Engineer: A histidine, the hallmark of histidine phosphotransfer domains, sits at the edge of the helical site on our target, an HPt domain-containing protein from Telmatospirillum siberiense.

The target sequence is: MMKVGQMTSWNSEKILDPGPLTEAFGSIDADARKTLELFLTSTRPLLGALQMKLLTGDLSGAAAAAHSAKGAANVTGAFRLGSLCAEICTLLRQGDGERAQALAIGLPDAFAEVQEAIRRL

The starting 66-residue minibinder is: SIDEIKRALEEFFEENGIKAKIAQSDDVLLVRIRDDDKGTTTPIFIVQVGDEIEVYVRPYSDDDSN

In silico complex, binder last:
Amino acid sequence: MMKVGQMTSWNSEKILDPGPLTEAFGSIDADARKTLELFLTSTRPLLGALQMKLLTGDLSGAAAAAHSAKGAANVTGAFRLGSLCAEICTLLRQGDGERAQALAIGLPDAFAEVQEAIRRL
Amino acid sequence: SIDEIKRALEEFFEENGIKAKIAQSDDVLLVRIRDDDKGTTTPIFIVQVGDEIEVYVRPYSDDDSN
């Protein structure tokens, strides 16, 4: 994948892979769906905090929020959002707030894609 | 730290005979507590952001009140 061209890795990831929760719960049952709701409830304010901290120049706080959003997305199977958060976190830890903020413009759409994918499960 | 919380939860579950598993990614724990009598597995999210810990156990719903 990464050997060919200059494609960013987050765009090639699945919006929502049912694999992690299927393995955890045996199926996408009512309990797995409650886990997806917990993901949405925990992650929406994390992404909001990330965007606010970028706007106010708190790069270390933004990196912490991105790191935790990455973790929540990856444990849930929202790999595209997780990869976007991972790249943002990496850029912030390198001190590149400008590129991090440019990537963060895509966060609302990436989160909305996960919400829609959850509705279709 | 989230690692210390994970260890404390594992000890608590073991000491109290609670069937549970904890998955971790970065600073997030997905705790799954099994109730074999009901056939359910209750999820809990524990999220660390910086120095703060937030716990998410069940979103509010009129259909899902305790």

How do they meet?

Analyst: A binder loop rests against that histidine, the target's His67, while the binder's strands lie across the target's helices. Every structure and outcome here reflects a computed view of the interface, not a laboratory measurement.

Engineer: Binder Asp26 contacts the target's His67, forms a salt bridge with its Lys70 and hydrogen-bonds to its Gly71 backbone. Binder Thr41 meets the target's Phe25 and Asp31. Does D26E+T41S weaken or strengthen binding?

Analyst: It weakens predicted binding, and neither new residue can be placed reliably. Glutamate may be too long for the loop's polar contacts, or threonine's methyl may be missed.

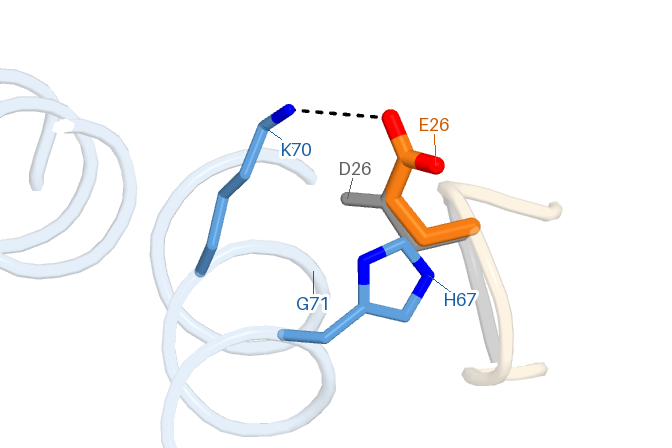
D26E is shown with the old side chain gray, the new one orange, and target His67, Lys70 and Gly71 blue. Each close-up shows one of several predicted models, with close polar atoms joined by dashes; the description keeps to bonds found in a majority of the models.

Engineer: Binder Lys21, on the first strand, has no steady target contact. How does K21R compare with the incumbent, our best design so far?

Analyst: It probably matches it in predicted binding. Arginine keeps the charge and likewise finds no lasting partner.

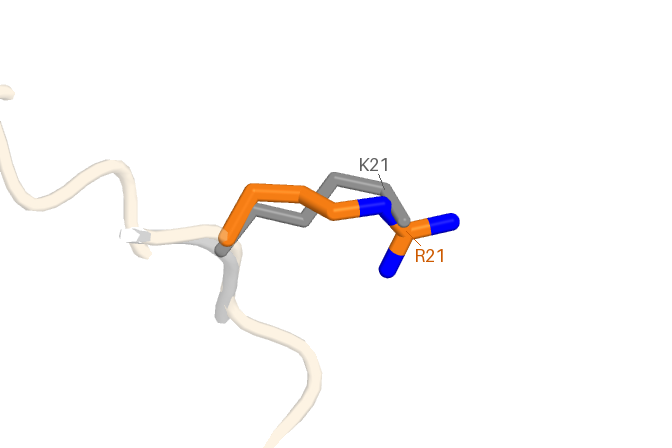
K21R is shown, with no target residue close enough to draw.

Engineer: Binder Asp3, in the helix, makes no stable contact, and loop residue Pro59 grazes the target's Glu37. Would D3E+P59M hold the target more firmly?

Analyst: No, about as firmly as before, by prediction. Neither replacement engages the target, which may explain the tie.

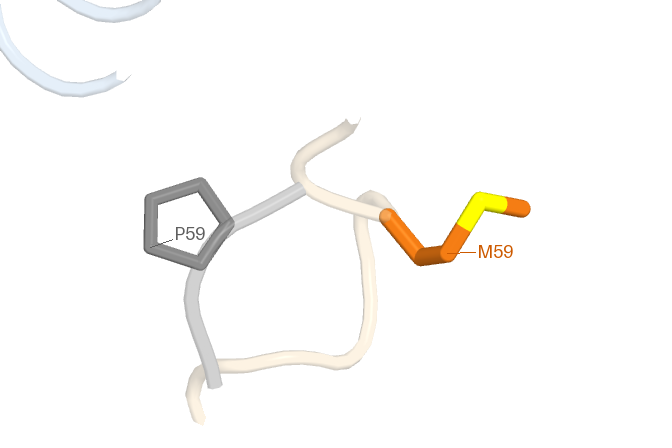
P59M is shown with the old binder laid onto the new pose and no target residue nearby.

Engineer: Binder Ile44 brushes the target's Leu38, and binder Tyr56, on the fourth strand, lies against the target's Thr41 and Ser42. Is the binder improved by I44M+Y56F?

Analyst: It appears not; modelled binding worsens. Methionine still only brushes the leucine, while phenylalanine keeps just the serine. The hydrogen bond to target Gly71 and binder Val49's contact with target Leu46 also disappear. The tyrosine hydroxyl may matter, but its effect is not isolated.

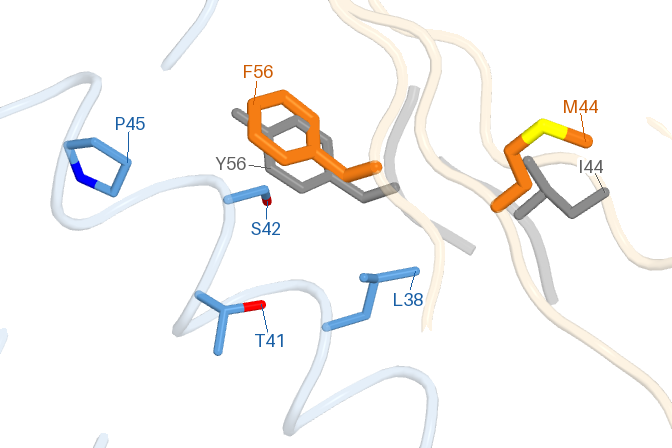
I44M+Y56F is shown with target Leu38, Thr41, Ser42 and Pro45.

Engineer: On the binder's third strand, Thr41 meets target Phe25 and Asp31, and Phe45 nestles against target Leu38, Phe39 and Val75. Does T41K+F45T hurt or help?

Analyst: It hurts predicted binding badly, leaving no dependable placement for either residue. Threonine is plausibly too small and polar for that hydrophobic patch, though the lysine may contribute.

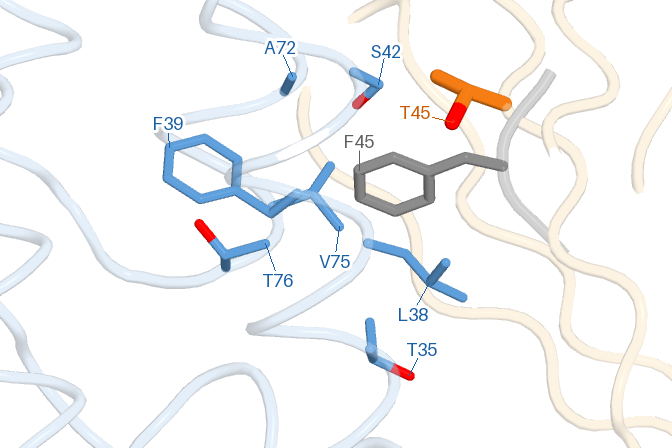
F45T is shown with target residues including Leu38, Phe39 and Val75.

Engineer: Binder Leu30, on the second strand, touches target Thr35 and Val75, while binder Pro59 skims target Glu37. Does L30M+P59H weaken or strengthen binding?

Analyst: It weakens computed binding. Methionine keeps target Thr35 and reaches Leu21 but leaves Val75, and histidine finds no steady partner. Branched leucine may fit better, although either mutation could be responsible.

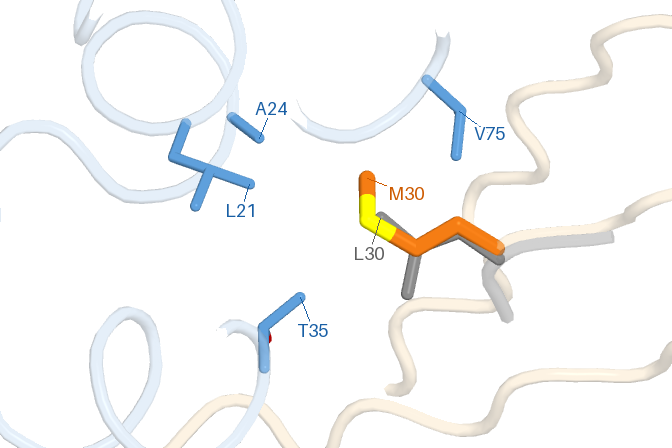
L30M is shown with target Leu21, Ala24, Thr35 and Val75.

Engineer: Binder Ser25, on the first strand, sits against target Gly71, and the binder's loop residue Arg58 lies near the similarly charged target Lys34. Evaluate S25A+R58S against the incumbent.

Analyst: It probably outperforms it in predicted binding, and becomes the incumbent. Alanine touches both Gly71 and Val75 on the target, while the new serine grazes its Leu38. Better nonpolar packing and relief of charge repulsion are both plausible causes.

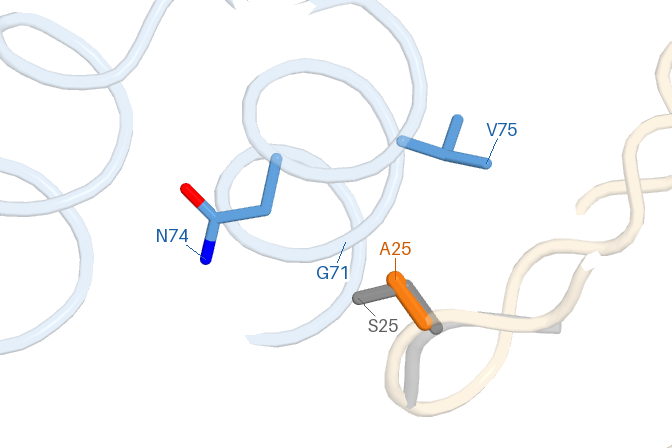
S25A is shown with target Gly71, Asn74 and Val75.

Engineer: Binder Phe45 now contacts target Leu38, Phe39, Ala72 and Val75. Would F45T alone give a firmer hold?

Analyst: No, the predicted hold is less firm. Threonine retains only target Leu38, and hydrogen bonds to the target's Gly71 and Ala24 backbones vanish elsewhere. The patch seems to need more hydrophobic surface than threonine offers.

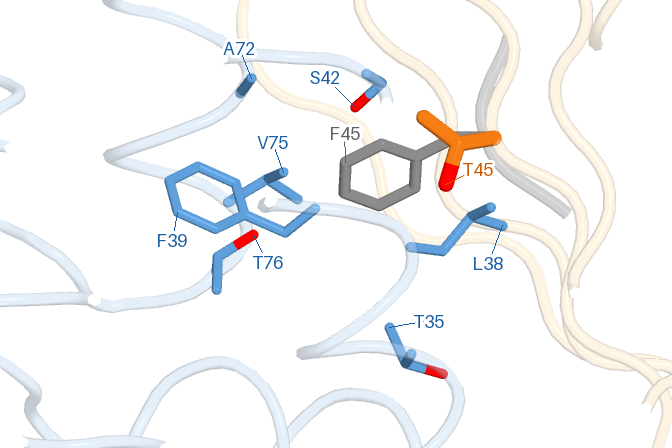
F45T is shown with target residues including Leu38, Phe39, Ala72 and Val75.

Engineer: Binder Pro43 rests on target Lys34, Thr35 and Leu38, beside the patch that binder Phe45 covers. Is P43Q+F45W an improvement?

Analyst: It appears not; predicted binding worsens. Yet glutamine hydrogen-bonds to target Thr35 and the Asp31 backbone, and tryptophan spreads across the patch and bonds to target Ser42. These gains don't explain the result; stripping water from polar groups may cost more than the bonds repay.

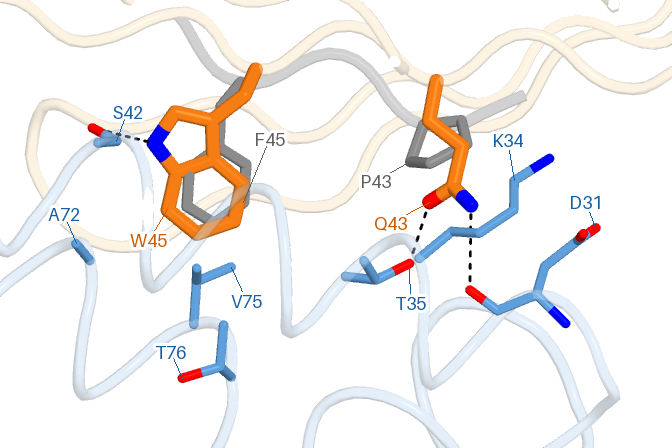
P43Q+F45W is shown with target residues including Asp31, Thr35, Ser42 and Val75.

Engineer: Binder Leu30 touches target Thr35 and Val75, and binder Pro43 touches target Lys34, Thr35 and Leu38. Say whether L30N+P43E hurts or helps.

Analyst: It hurts, according to the prediction. Asparagine contacts target Phe25 and Val75, while glutamate hydrogen-bonds to target Thr35 but loses proline's other partners. Both mutations put polar groups where nonpolar ones sat, which is probably unfavorable here.

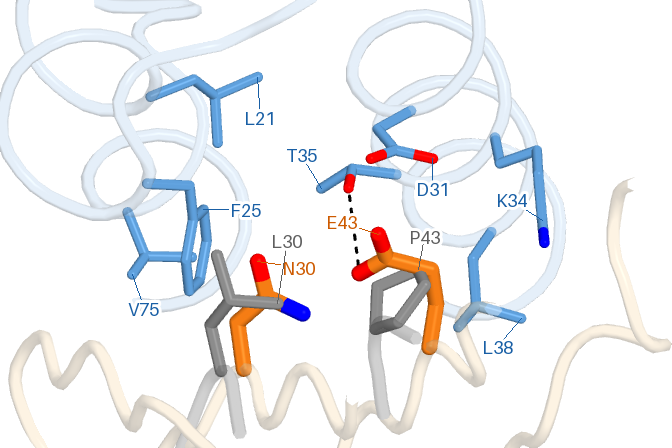
L30N+P43E is shown with target residues including Phe25, Lys34, Thr35, Leu38 and Val75.

Engineer: Binder Phe12, in the helix, has no steady contact, and binder Pro43 still meets target Lys34, Thr35 and Leu38. Does F12Y+P43I weaken or strengthen binding?

Analyst: It strengthens predicted binding, so both mutations carry forward. Tyrosine stays off the interface, while isoleucine keeps proline's partners. Isoleucine suits a strand and restores a backbone NH, making it the likelier, though unproven, contributor. Binder Asp27 gains a hydrogen bond to target His67, and binder Arg32 a salt bridge to target Asp31. The bonds to the target's Gly71 and Ala24 backbones go here too, so they seem dispensable.

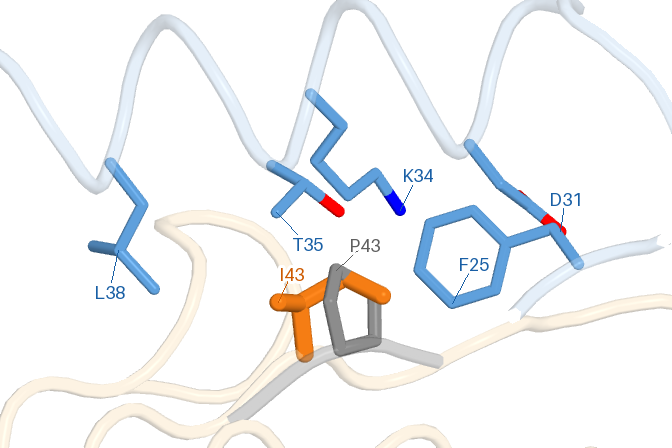
P43I is shown with target Phe25, Asp31, Lys34, Thr35 and Leu38.

Engineer: Binder Val28, on the second strand, lies over target Gly71 and Ala72. Binder Phe45 now touches target Thr35, Leu38, Phe39, Val75 and Thr76. Would V28Y+F45L grip more firmly?

Analyst: No, far less firmly in the prediction, with no trustworthy position for either residue. Tyrosine may be too bulky so close to the target helix, although leucine could share the blame.

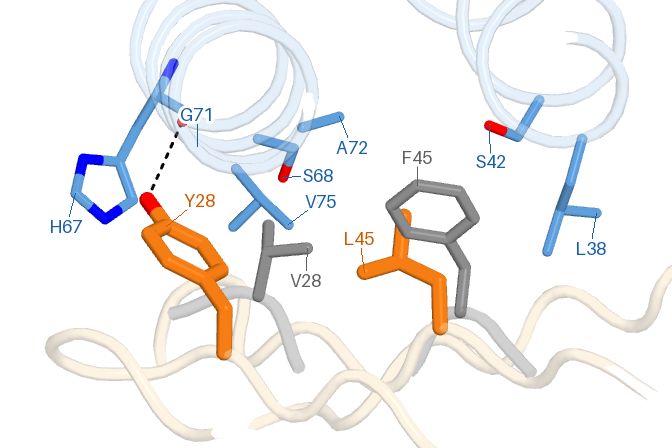
V28Y+F45L is shown with target residues including Leu38, Gly71, Ala72 and Val75.

Engineer: Binder Val47, on the third strand, only skims target Leu46 and Ser68. Does V47M improve the binder?

Analyst: It appears so; predicted binding improves, and this variant becomes the incumbent. Methionine lightly touches target Ser42, Leu46 and Ala72, while binder Val28 regains target Ser68 and binder Arg32 settles against target Asp31. The longer, flexible side chain may fill spare room, though such light contacts explain little.

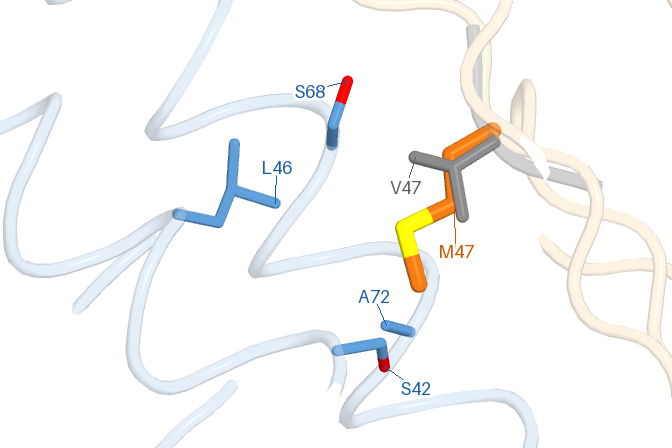
V47M is shown with target Ser42, Leu46, Ser68 and Ala72.

Engineer: Binder Ala25 contacts target Gly71, Asn74 and Val75, and the binder's loop residue Gly50 grazes target Ala64. Does A25Y+G50I hurt or help?

Analyst: It hurts modelled binding severely. Tyrosine keeps alanine's partners and isoleucine presses on target Ala64, but binder Val49 loses target Leu46. The added bulk may prop the surfaces apart, or the loop may need glycine's flexibility.

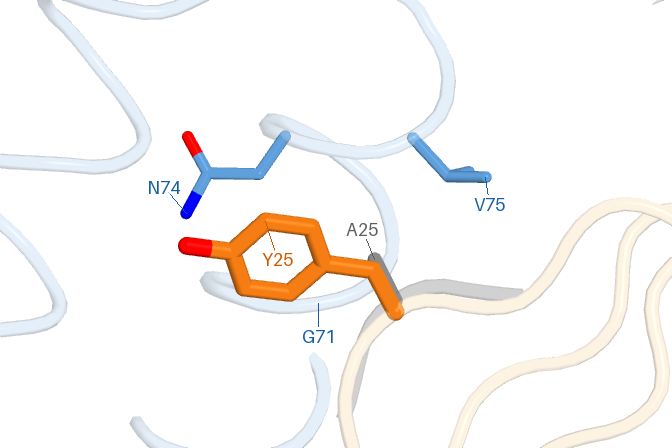
A25Y is shown with target Gly71, Asn74 and Val75.

Engineer: Binder Phe45 still covers the patch around target Leu38, Phe39 and Val75, while the binder's loop residue Tyr60 has no steady contact. How does F45I+Y60I compare with the incumbent?

Analyst: It probably matches it in predicted binding, so the incumbent stays. Binder Ile45 keeps only target Leu38 and Phe39, and Ile60 remains unengaged. Binder Met47 closes on target Leu46, while binder Arg34 loses a salt bridge to target Asp31. A smaller side chain apparently can suffice at position 45 if it is hydrophobic enough.

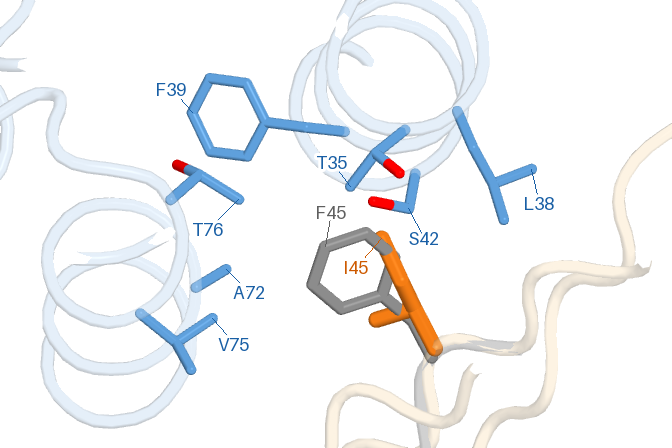
F45I is shown with target residues including Leu38, Phe39 and Val75.

Engineer: Binder Lys21 now brushes target Ala24 and Phe25, with binder Phe45 on its usual patch. Would K21R+F45I hold more firmly?

Analyst: No, the expected hold is about the same, and neither mutation is kept. Arginine hydrogen-bonds to the target backbone at Ala24 and Phe25, and isoleucine again meets target Leu38 and Phe39. Bonds at the rim may gain little over bonds to water.

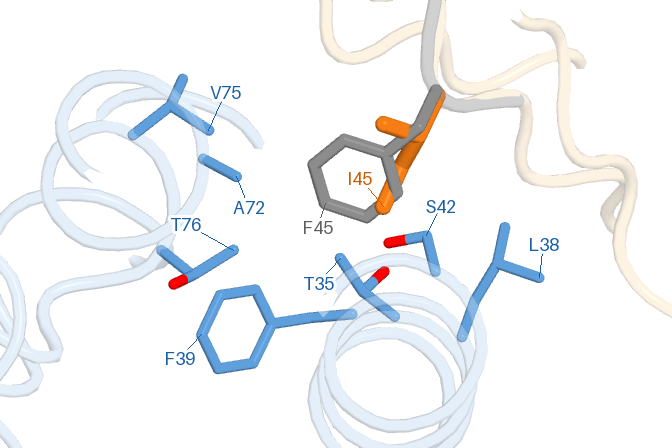
F45I is shown with target residues including Thr35, Leu38, Phe39 and Thr76.

Engineer: The binder's Gly17, in a loop, and Glu54, on the fourth strand, have no lasting target contacts. Does G17K+E54Q weaken or strengthen binding?

Analyst: Neither; predicted binding is steady, and the incumbent stays. Both replacements remain off the interface, where the shift toward positive charge seems to matter little.

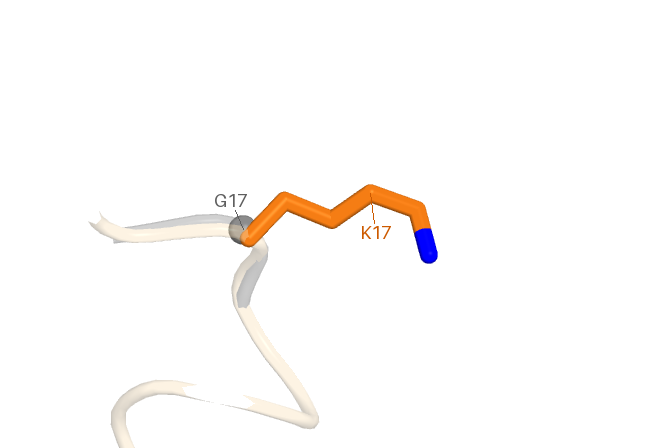
G17K is shown, with no target residue close enough to draw.

Engineer: Which design comes out best overall?

Analyst: The one carrying F12Y+S25A+P43I+V47M+R58S. It is predicted to bind far better than the start, with a confidently modelled interface.

Its sequence is: SIDEIKRALEEYFEENGIKAKIAQADDVLLVRIRDDDKGTTTIIFIMQVGDEIEVYVSPYSDDDSN

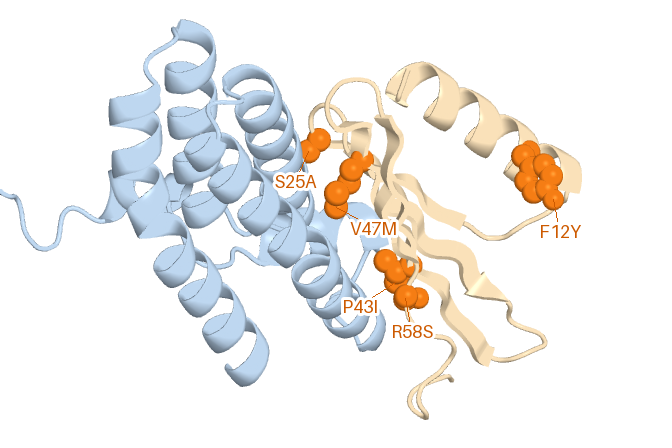
The final complex is shown with the target pale blue, the binder pale orange and side chains that differ from the start as orange spheres.

Engineer: What does this target want from a binder?

Analyst: The predictions favor a hydrophobic sheet face, with binder Leu30, Ile43 and Phe45 covering the region around target Thr35, Leu38, Phe39 and Val75. Isoleucine can also serve at binder position 45, and methionine is preferred to valine at 47. Over target Gly71, they favor compact side chains such as binder Ala25 and Val28.

Around that core, the favored design pairs binder Asp26 with target Lys70, binder Asp27 with target His67, and binder Arg32 and Arg34 with target Asp31. It keeps binder Tyr56 against target Ser42 and puts the neutral binder Ser58 beside target Lys34.

The predictions argue against threonine at binder position 45. Less certainly, because those mutations come in pairs, they discourage polar side chains at 30 and 43 and extra bulk at 25, 28 and 50. Overall they favor a close nonpolar fit over added hydrogen bonds.